# Designing a minibinder against an ATP cone domain protein

A tyrosine flanked by two glycines sits in a loop of the otherwise largely helical site studied here. The target was an ATP cone domain protein, and the binder was a helical miniprotein of 75 residues. Every structure and every conclusion about binding below comes from computational prediction, not from measurement.

Target sequence: MQVIKRDGEIAEFNPDKIYQAILKAAQTVYVLTDDLRQNLAQVTKKVVLDLEEAKVERATISMIQSLVEHRLLGAGYITIAEHYISYRLQRDLERSGYGDHIAVHLHFEQIR

Starting binder sequence: SEEERKEERKLAIEVLKLKDEAQEIVEEGSPDSAEKLRKIVKELEKLKEEAKNFPQLVRLINTIIRFLERVIASQ

The predicted pose of the binder on its target:
């Protein structure tokens, strides 16, 4: 399966980029204990399974991010989902620059 | 309770549907985007009242509303 980047460029799918993006959002809220890391790895696995069940050759970044949000909420991680959503929305607002949010934005770009 | 967790999850799904709809409107950027986004803000305010007993969900809704109001104001 491949990923369609925001600029239309095609990239290989890498589930670790999903996991790292989730961890980035989580650490703004919580200390990343071993248990939390394991639970968020399970969220990531469920997102990967969702993508496989969709049977698409190429997934858009928007599709992947929506699946992450749904799985975070479904697992009860509402605050982590809020921070994950907030970084996505902030990127859409700040189209002109890569300021302090560039590191978080680059994590989502790596999912592409 | 289990019934409360089910209700919170149901409301959270509705919030995500509105957030996804709003993001598509923002990405389209048409001249009527501000009016469409105001309608979504109204729907989110209704969901916030339904979610008033779920503080984490209220915070999520407020975060989305603040973002959308910034976009509307930039129009």
């Amino acid at each position: 399966m491949q990923v369609i980047k925001r600029d239309g460029e095609i990239a290989e799918f890498n589930p670790d980029k999903i996991y790292q993006a989730i961890l980035k959002a989580a650490q703004t809220v919580y200390v990343l204990t071993d248990d939390l890391r394991q639970n968020l790895a399970q969220v990531t696995k469920k997102v990967v399974l969702d993508l496989e069940e969709a049977k698409v050759e190429r997934a858009t970044i928007s599709m992947i991010q929506s699946l992450v949000e749904h799985r975070l909420l479904g697992a009860g991680y509402i605050t982590i989902a809020e921070h994950y959503i907030s970084y996505r929305l902030q990127r859409d607002l700040e189209r002109s620059g890569y300021g302090d949010h560039i590191a978080v934005h680059l994590h989502f770009e790596q999912i592409r | 309770s289990e019934e409360e967790r089910k209700e919170e999850r149901k409301l959270a799904i509705e919030v995500l549907k509105l957030k996804d709809e709003a993001q598509e409107i923002v990405e389209e950027g048409s001249p009527d985007s501000a009016e469409k986004l105001r309608k979504i803000v109204k729907e989110l305010e209704k969901l916030k009242e339904e979610a008033k007993n779920f503080p984490q969900l209220v915070r999520l809704i407020n975060t989305i509303i603040r973002f959308l109001e910034r976009v509307i104001a930039s129009q």

In the starting model, the binder met the target with helices 1 and 3. On helix 1, A12 and L16 lay against the target's L73, and K19 formed a salt bridge with the target's E69. On helix 3, R59 and T63 engaged the target's E82, while F67 rested on the target's L89 and L93. All mutations were in the binder, and each mutant was built from the running best and compared with it.

## 1. F67K

I'd call F67K a predicted loss for binding. The helix 3 phenylalanine had covered the target's L89 and L93. Lysine reached the target's S86 and L89 and hydrogen-bonded to its Q90, but gave up L93. A charged side chain was probably a poor cover for this leucine patch, even with a new hydrogen bond. The starting design remained the running best.

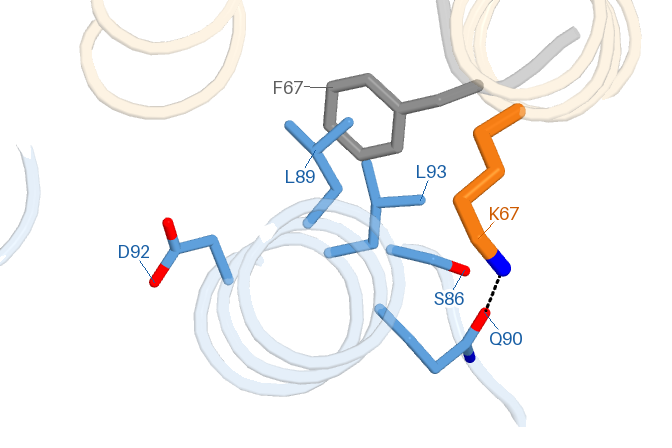
F67K beside the target's S86, L89, Q90 and L93, with the old side chain gray, the new one orange and target residues blue. Here and below, any dashes link polar atoms that lie close in one sampled model; only those that persist from model to model count as bonds in the text.

## 2. Q56I, R59K, L60R

With Q56I, R59K and L60R, the predicted change in binding was a large decrease. No reliable pose emerged, and the mutant was dropped. These helix 3 residues had contacted the target's I78, T79 and E82, with R59 supplying a salt bridge to E82. Forcing arginine into the nonpolar place of L60 may have hurt, but the three effects could not be separated.

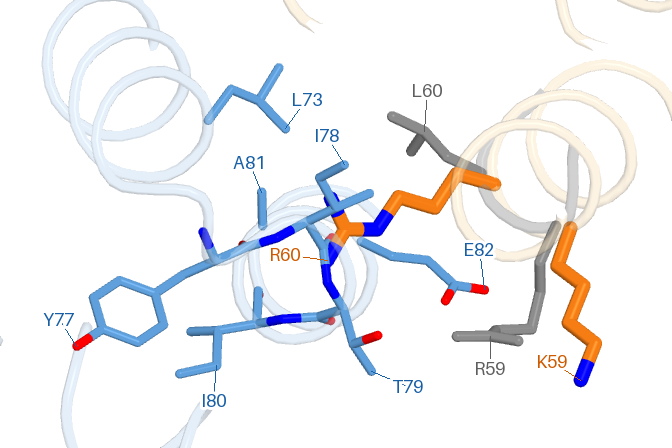
L60R and R59K laid onto the earlier pose, near the target's I78, T79 and E82.

## 3. I13F

For I13F, predicted binding went up sharply. The helix 1 isoleucine had made no lasting contact, whereas phenylalanine lay against the target's H70, L73 and G74. The binder's L60 also gained contact with the target's I78. Glycine has no side chain, so G74 plausibly left an open surface that a longer, flat ring could cover. This mutant became the running best.

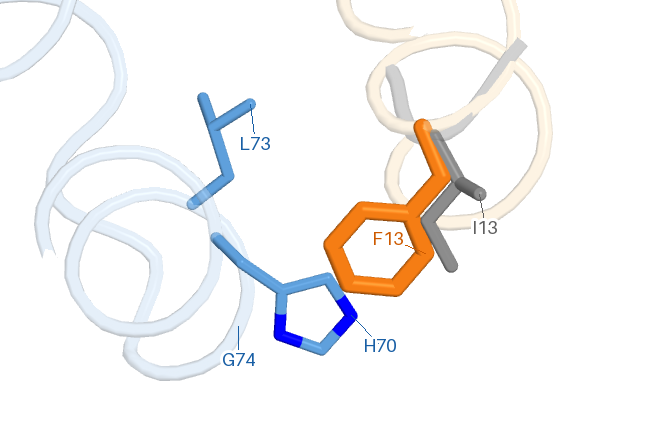
I13F with the target's H70, L73 and G74.

## 4. F13E, L16F, I64T

With F13E, L16F and I64T present, the binder's hold was expected to loosen greatly. The complex could not be modelled with confidence, and the mutant was discarded. F13E put a charge in place of the ring just gained, a likely culprit. However, L16F also added bulk against the target's E69, H70 and L73, and I64T put a polar group near its I85.

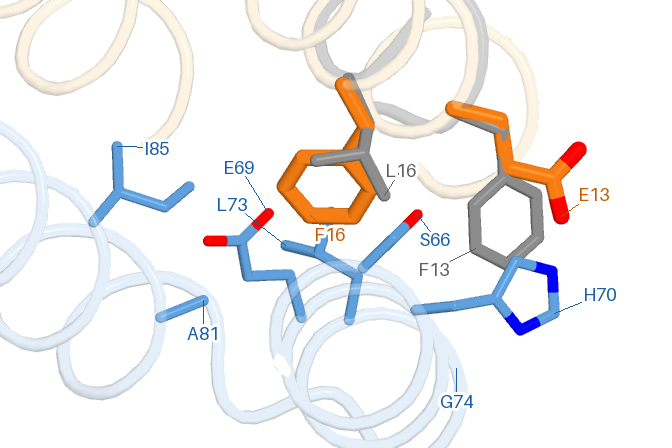
L16F and F13E laid onto the earlier pose, near the target's E69, H70, L73 and G74.

## 5. E8R, Q56L, I64L

The E8R, Q56L, I64L mutant was predicted to be about as good a binder as the running best. R8, on helix 1, kept its contact with the target's I78 and added a hydrogen bond to T79 and a salt bridge to E82. L64 reached the target's L89, while L56 left its I78. The pose shifted, and the binder's F13 lost the target's H70 and G74. Gains and losses seemed to cancel, and none of the mutations was kept.

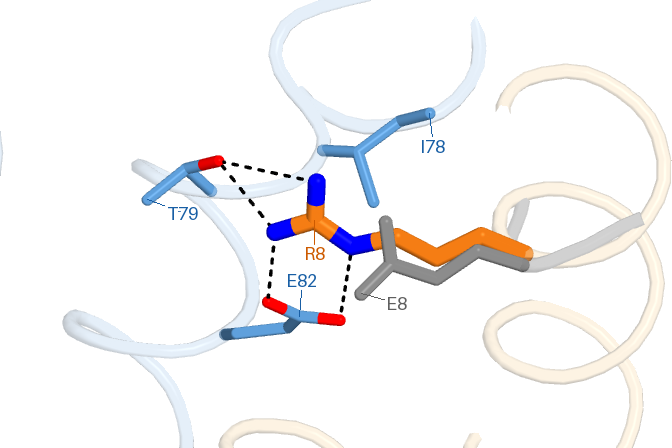
E8R near the target's I78, T79 and E82, with the old binder laid onto the new pose.

## 6. R70K

After R70K, computed binding was on par with the running best. The helix 3 arginine had only grazed the target's Q90, and lysine made no persistent contact. Exchanging one positive side chain for another at the margin apparently mattered little, and R70 stayed.

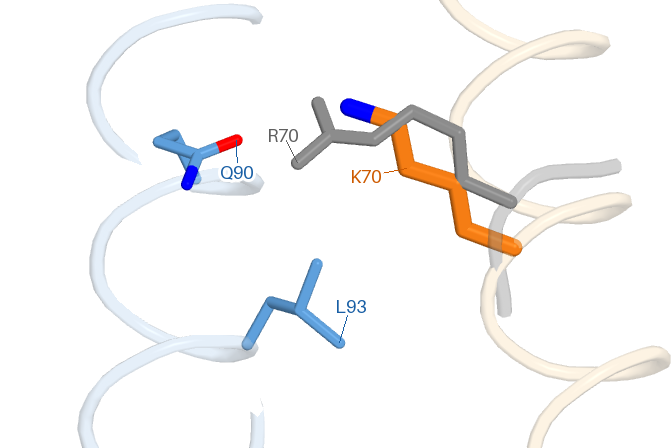
R70K near the target's Q90 and L93.

## 7. I64M

I'd count I64M as a heavy predicted loss. The helix 3 isoleucine had just brushed the target's I85, and methionine had no stable contact. A hydrogen bond from the binder's Q75 to the target's Y98 also disappeared. These small changes did not explain so large a drop, though methionine may have disturbed the binder's own packing. I64 was retained.

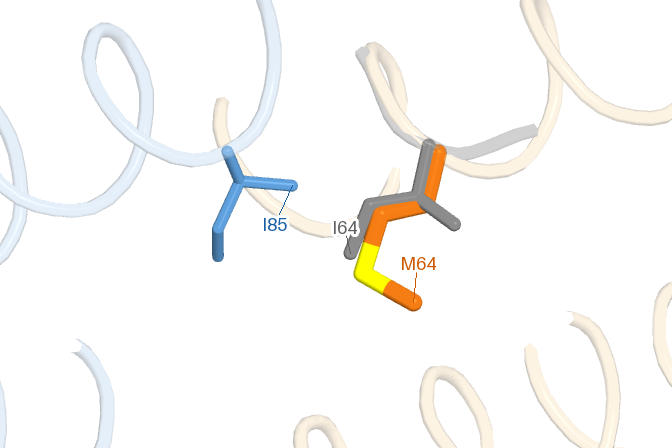
I64M near the target's I85.

## 8. Q23K, F67I, V71A

For Q23K, F67I and V71A together, the predicted change was an increase in binding. On helix 1, Q23 had touched the target's L89 and hydrogen-bonded to its D92. K23 formed a salt bridge with that aspartate and a hydrogen bond to the target's S62. On helix 3, I67 kept the target's L89 and Q90 and traded L93 for S86, while position 71 moved from the target's L93 to Y98.

The binder's I64 now sat against the target's I85, and its S74 hydrogen-bonded to the backbone of the target's G99. Better charge pairing and a closer fit from smaller side chains could both have helped, but no mutation was tested alone. All three entered the running best.

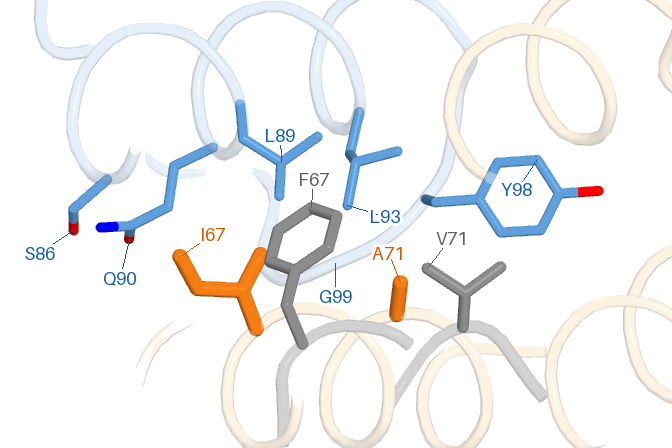
F67I and V71A with the target's S86, L89, Q90, L93 and Y98.

## 9. E4A, Q56K, R70N

With E4A, Q56K and R70N, predicted binding stayed put. Binder positions 4 and 70 had little or no contact before or after, and K56 leaned on the target's I78 as glutamine had. The binder's F13 lost the target's L73 without evident cost. The mutations were not carried forward.

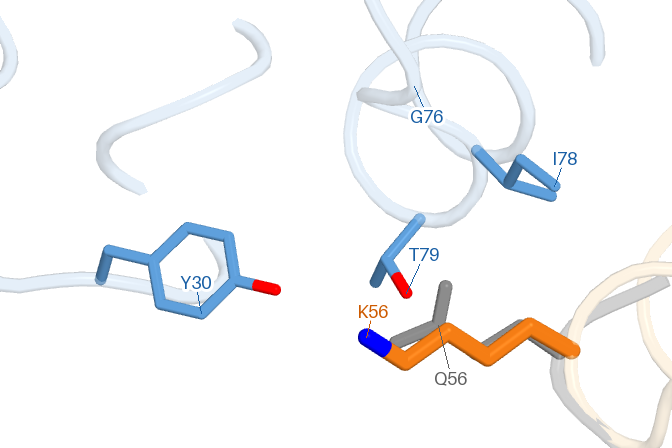
Q56K near the target's I78 and T79.

## 10. V26A

With V26A in place, the binder's grip was expected to hold. The helix 1 valine had touched the target's L93 and Y98, and alanine kept only Y98. The contact with L93 therefore seemed dispensable, but the running best kept V26.

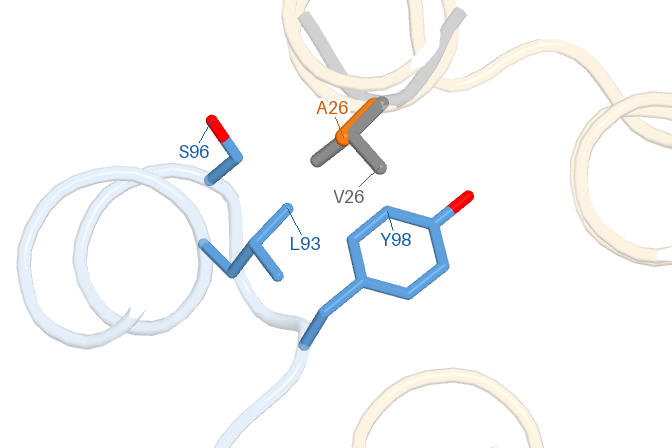
V26A with the target's L93, S96 and Y98.

## 11. Q56D

The Q56D mutant was modelled as binding about as well as the running best. Aspartate rested on the target's I78, as glutamine and lysine had. Tolerance of either charge suggested a partly exposed position on helix 3. Q56 stayed.

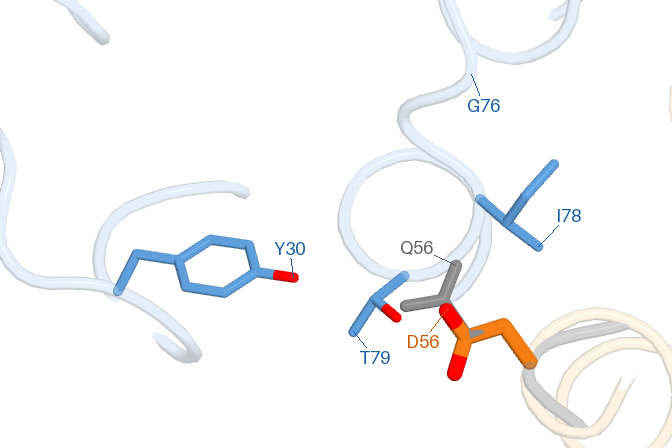
Q56D near the target's I78 and T79.

## 12. K19H

After K19H, predicted binding was far worse than that of the running best. The helix 1 lysine had lain along the target's I85 and L89 and paired with its E69. Histidine, shorter and mostly uncharged, kept only I85. The binder's K23 switched to the target's E69, abandoning D92 and S62. One mutation thus appeared to upset two salt bridges, and it was rejected.

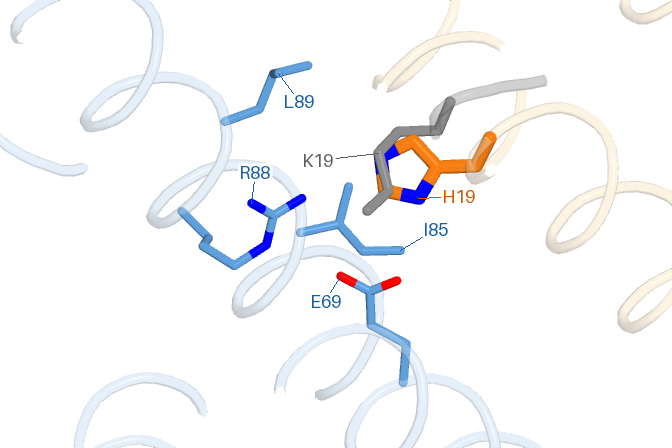
K19H with the target's E69, I85, R88 and L89.

## 13. D20N

I'd call D20N neutral for predicted binding. The helix 1 aspartate had hydrogen-bonded to the target's S66 while sitting close to the like charge of its E69. Asparagine removed that charge but only skimmed both residues. Relief of repulsion may have balanced the lost bond, and D20 was retained.

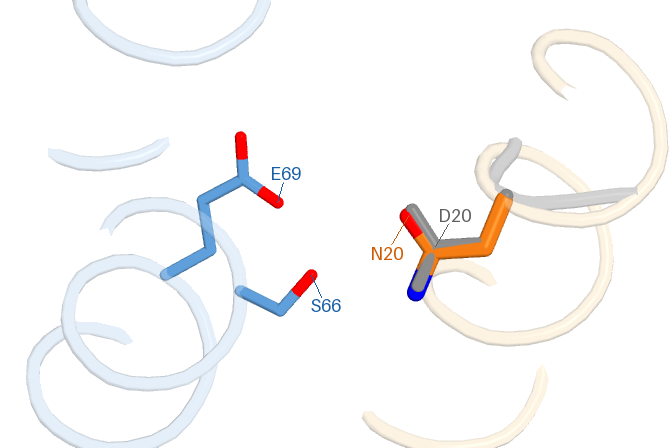
D20N with the target's S66 and E69.

## 14. V26A, L68Y, Q75L

For V26A, L68Y and Q75L, the computed change in binding was essentially none. On helix 3, L68 had scarcely reached the target's L93, whereas tyrosine lay on both L89 and L93. A26 and the loop residue L75 touched the target's Y98, with A26 adding a backbone hydrogen bond. Meanwhile the binder's F13, D20 and K23 lost contacts with the target's L73, S66 and S62, respectively, perhaps offsetting the gains. The mutant was set aside.

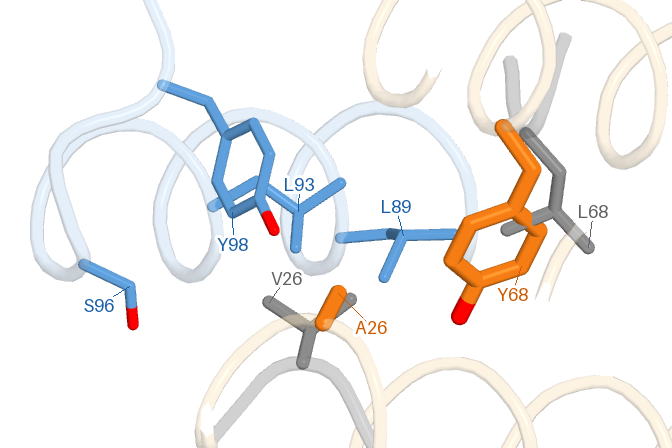
V26A and L68Y with the target's L89, L93 and Y98.

## 15. R9D, T63Y, A71T

With R9D, T63Y and A71T, predicted binding went down steeply. No dependable pose was found, and the mutant was dropped. The binder's R9 had touched the target's G74, T63 had hydrogen-bonded to its E82, and A71 had met its Y98. A bulky tyrosine may have crowded E82, although the charge reversal at 9 or the larger residue at 71 could also have been responsible.

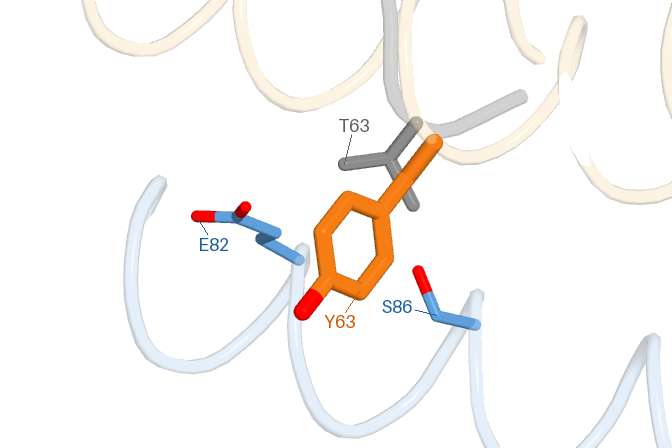
T63Y near the target's E82 and S86.

## 16. K6E, D20N, I67L

Given K6E, D20N and I67L, the binder's hold was expected to stay much the same. Position 6 lay off the interface, and N20 again only skimmed its neighbours. L67 matched isoleucine's contacts with the target's S86, L89 and Q90, suggesting that either aliphatic side chain fitted. The binder's K23 lost its salt bridge to the target's D92, so that pair did not look essential. None of the three was kept.

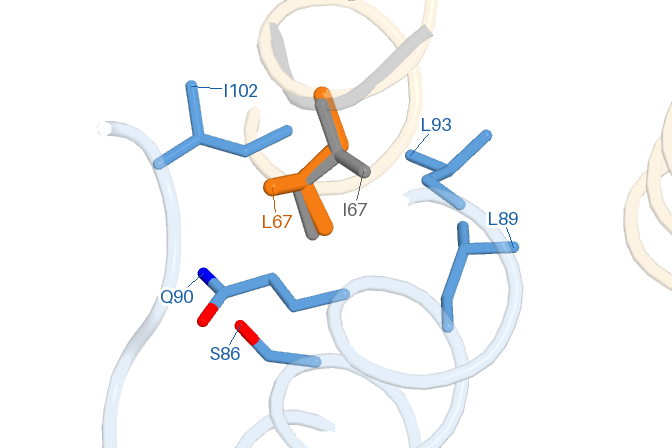
I67L with the target's S86, L89, Q90 and L93.

## 17. L16A, Q56E, I64L

The L16A, Q56E, I64L mutant was predicted to match the running best. A16 gave up leucine's packing on the target's E69 and H70 and hardly reached its L73, while L64 only brushed the target's I85 and L89. E56 added a hydrogen bond to the target's T79. Either that helped to compensate, or L16 mattered less than its central place suggested. The running best was unchanged.

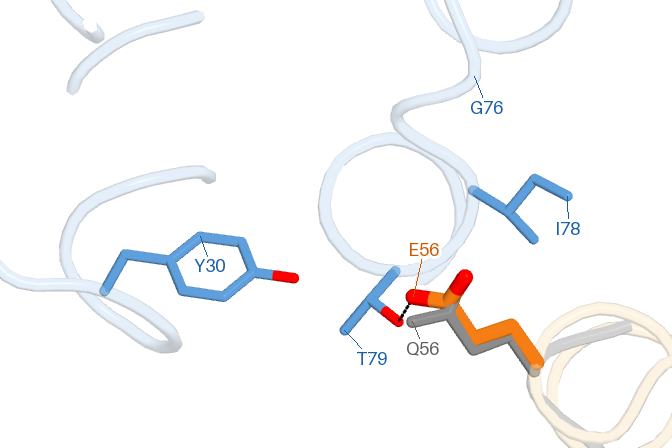
Q56E near the target's I78 and T79.

## 18. L57Y

After L57Y, modelled binding was level with the running best. The helix 3 leucine had made slight contact with the target's I78, and tyrosine covered both L73 and I78. However, the binder's E8, R9 and F13 lost the target's I78, G74 and H70, respectively. The ring seemed to displace contacts as much as add them, and it was not adopted.

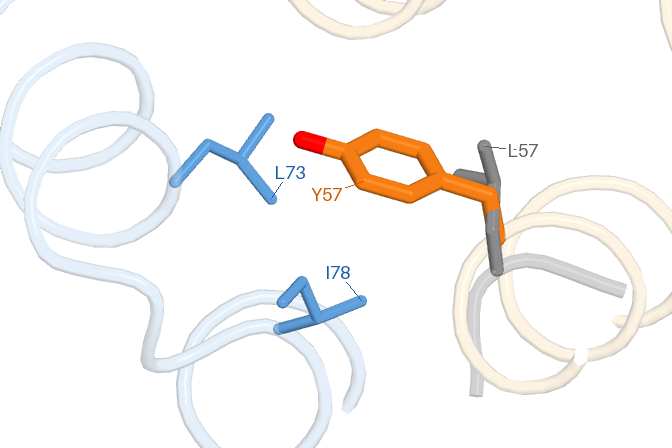
L57Y with the target's L73 and I78.

## 19. D20E

I'd rate D20E as neutral for predicted binding. Glutamate preserved both the hydrogen bond to the target's S66 and the unfavourable closeness to its E69. The extra methylene changed little, and D20 stayed.

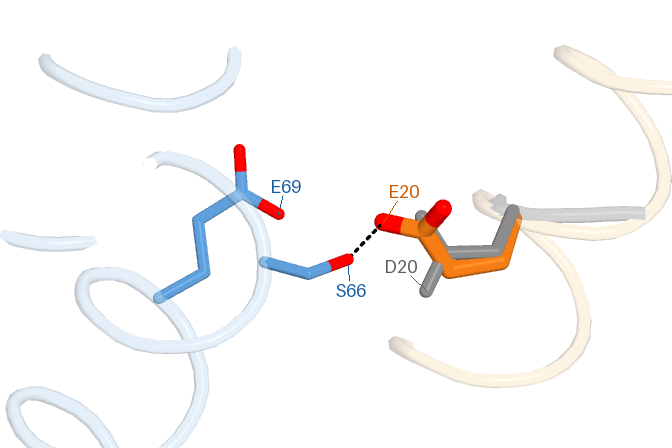
D20E with the target's S66 and E69.

## The best design

The best design overall was mutant 8, which carried I13F, Q23K, F67I and V71A. It was predicted to bind far better than the starting design, with a confidently modelled interface.

Final binder sequence: SEEERKEERKLAFEVLKLKDEAKEIVEEGSPDSAEKLRKIVKELEKLKEEAKNFPQLVRLINTIIRILERAIASQ

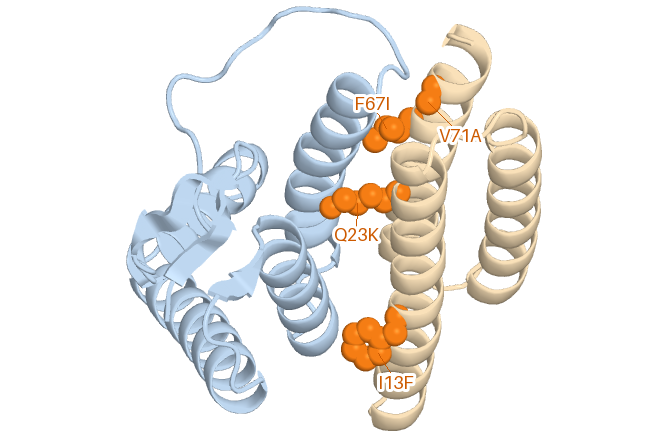
The final complex, with the target pale blue, the binder pale orange and the side chains that differ from the start as orange spheres.

## What this target wants from a binder

On helix 1, the predictions favoured an aromatic ring at binder position 13, over the target's H70, L73 and G74. They also favoured a long, positive side chain at 19, crossing the target's I85 and L89 to pair with E69. Lysine at 23, facing the target's D92, belonged to an improved combination, though its own share was unknown.

On helix 3, the favoured arrangement had isoleucine or leucine at 67 against the target's L89, alanine at 71 against its Y98, and isoleucine at 64 beside its I85, with leucine tolerated there in combinations. The binder's R59, L60 and T63 surrounded the target's E82 and seemed best preserved, although they were changed only in multiple mutants.

The predictions argued against histidine at 19, methionine at 64 and lysine at 67. Binder positions 20, 26, 56 and 70 accepted substitutions without benefit, and added contacts brought no predicted gain when existing ones were lost in exchange.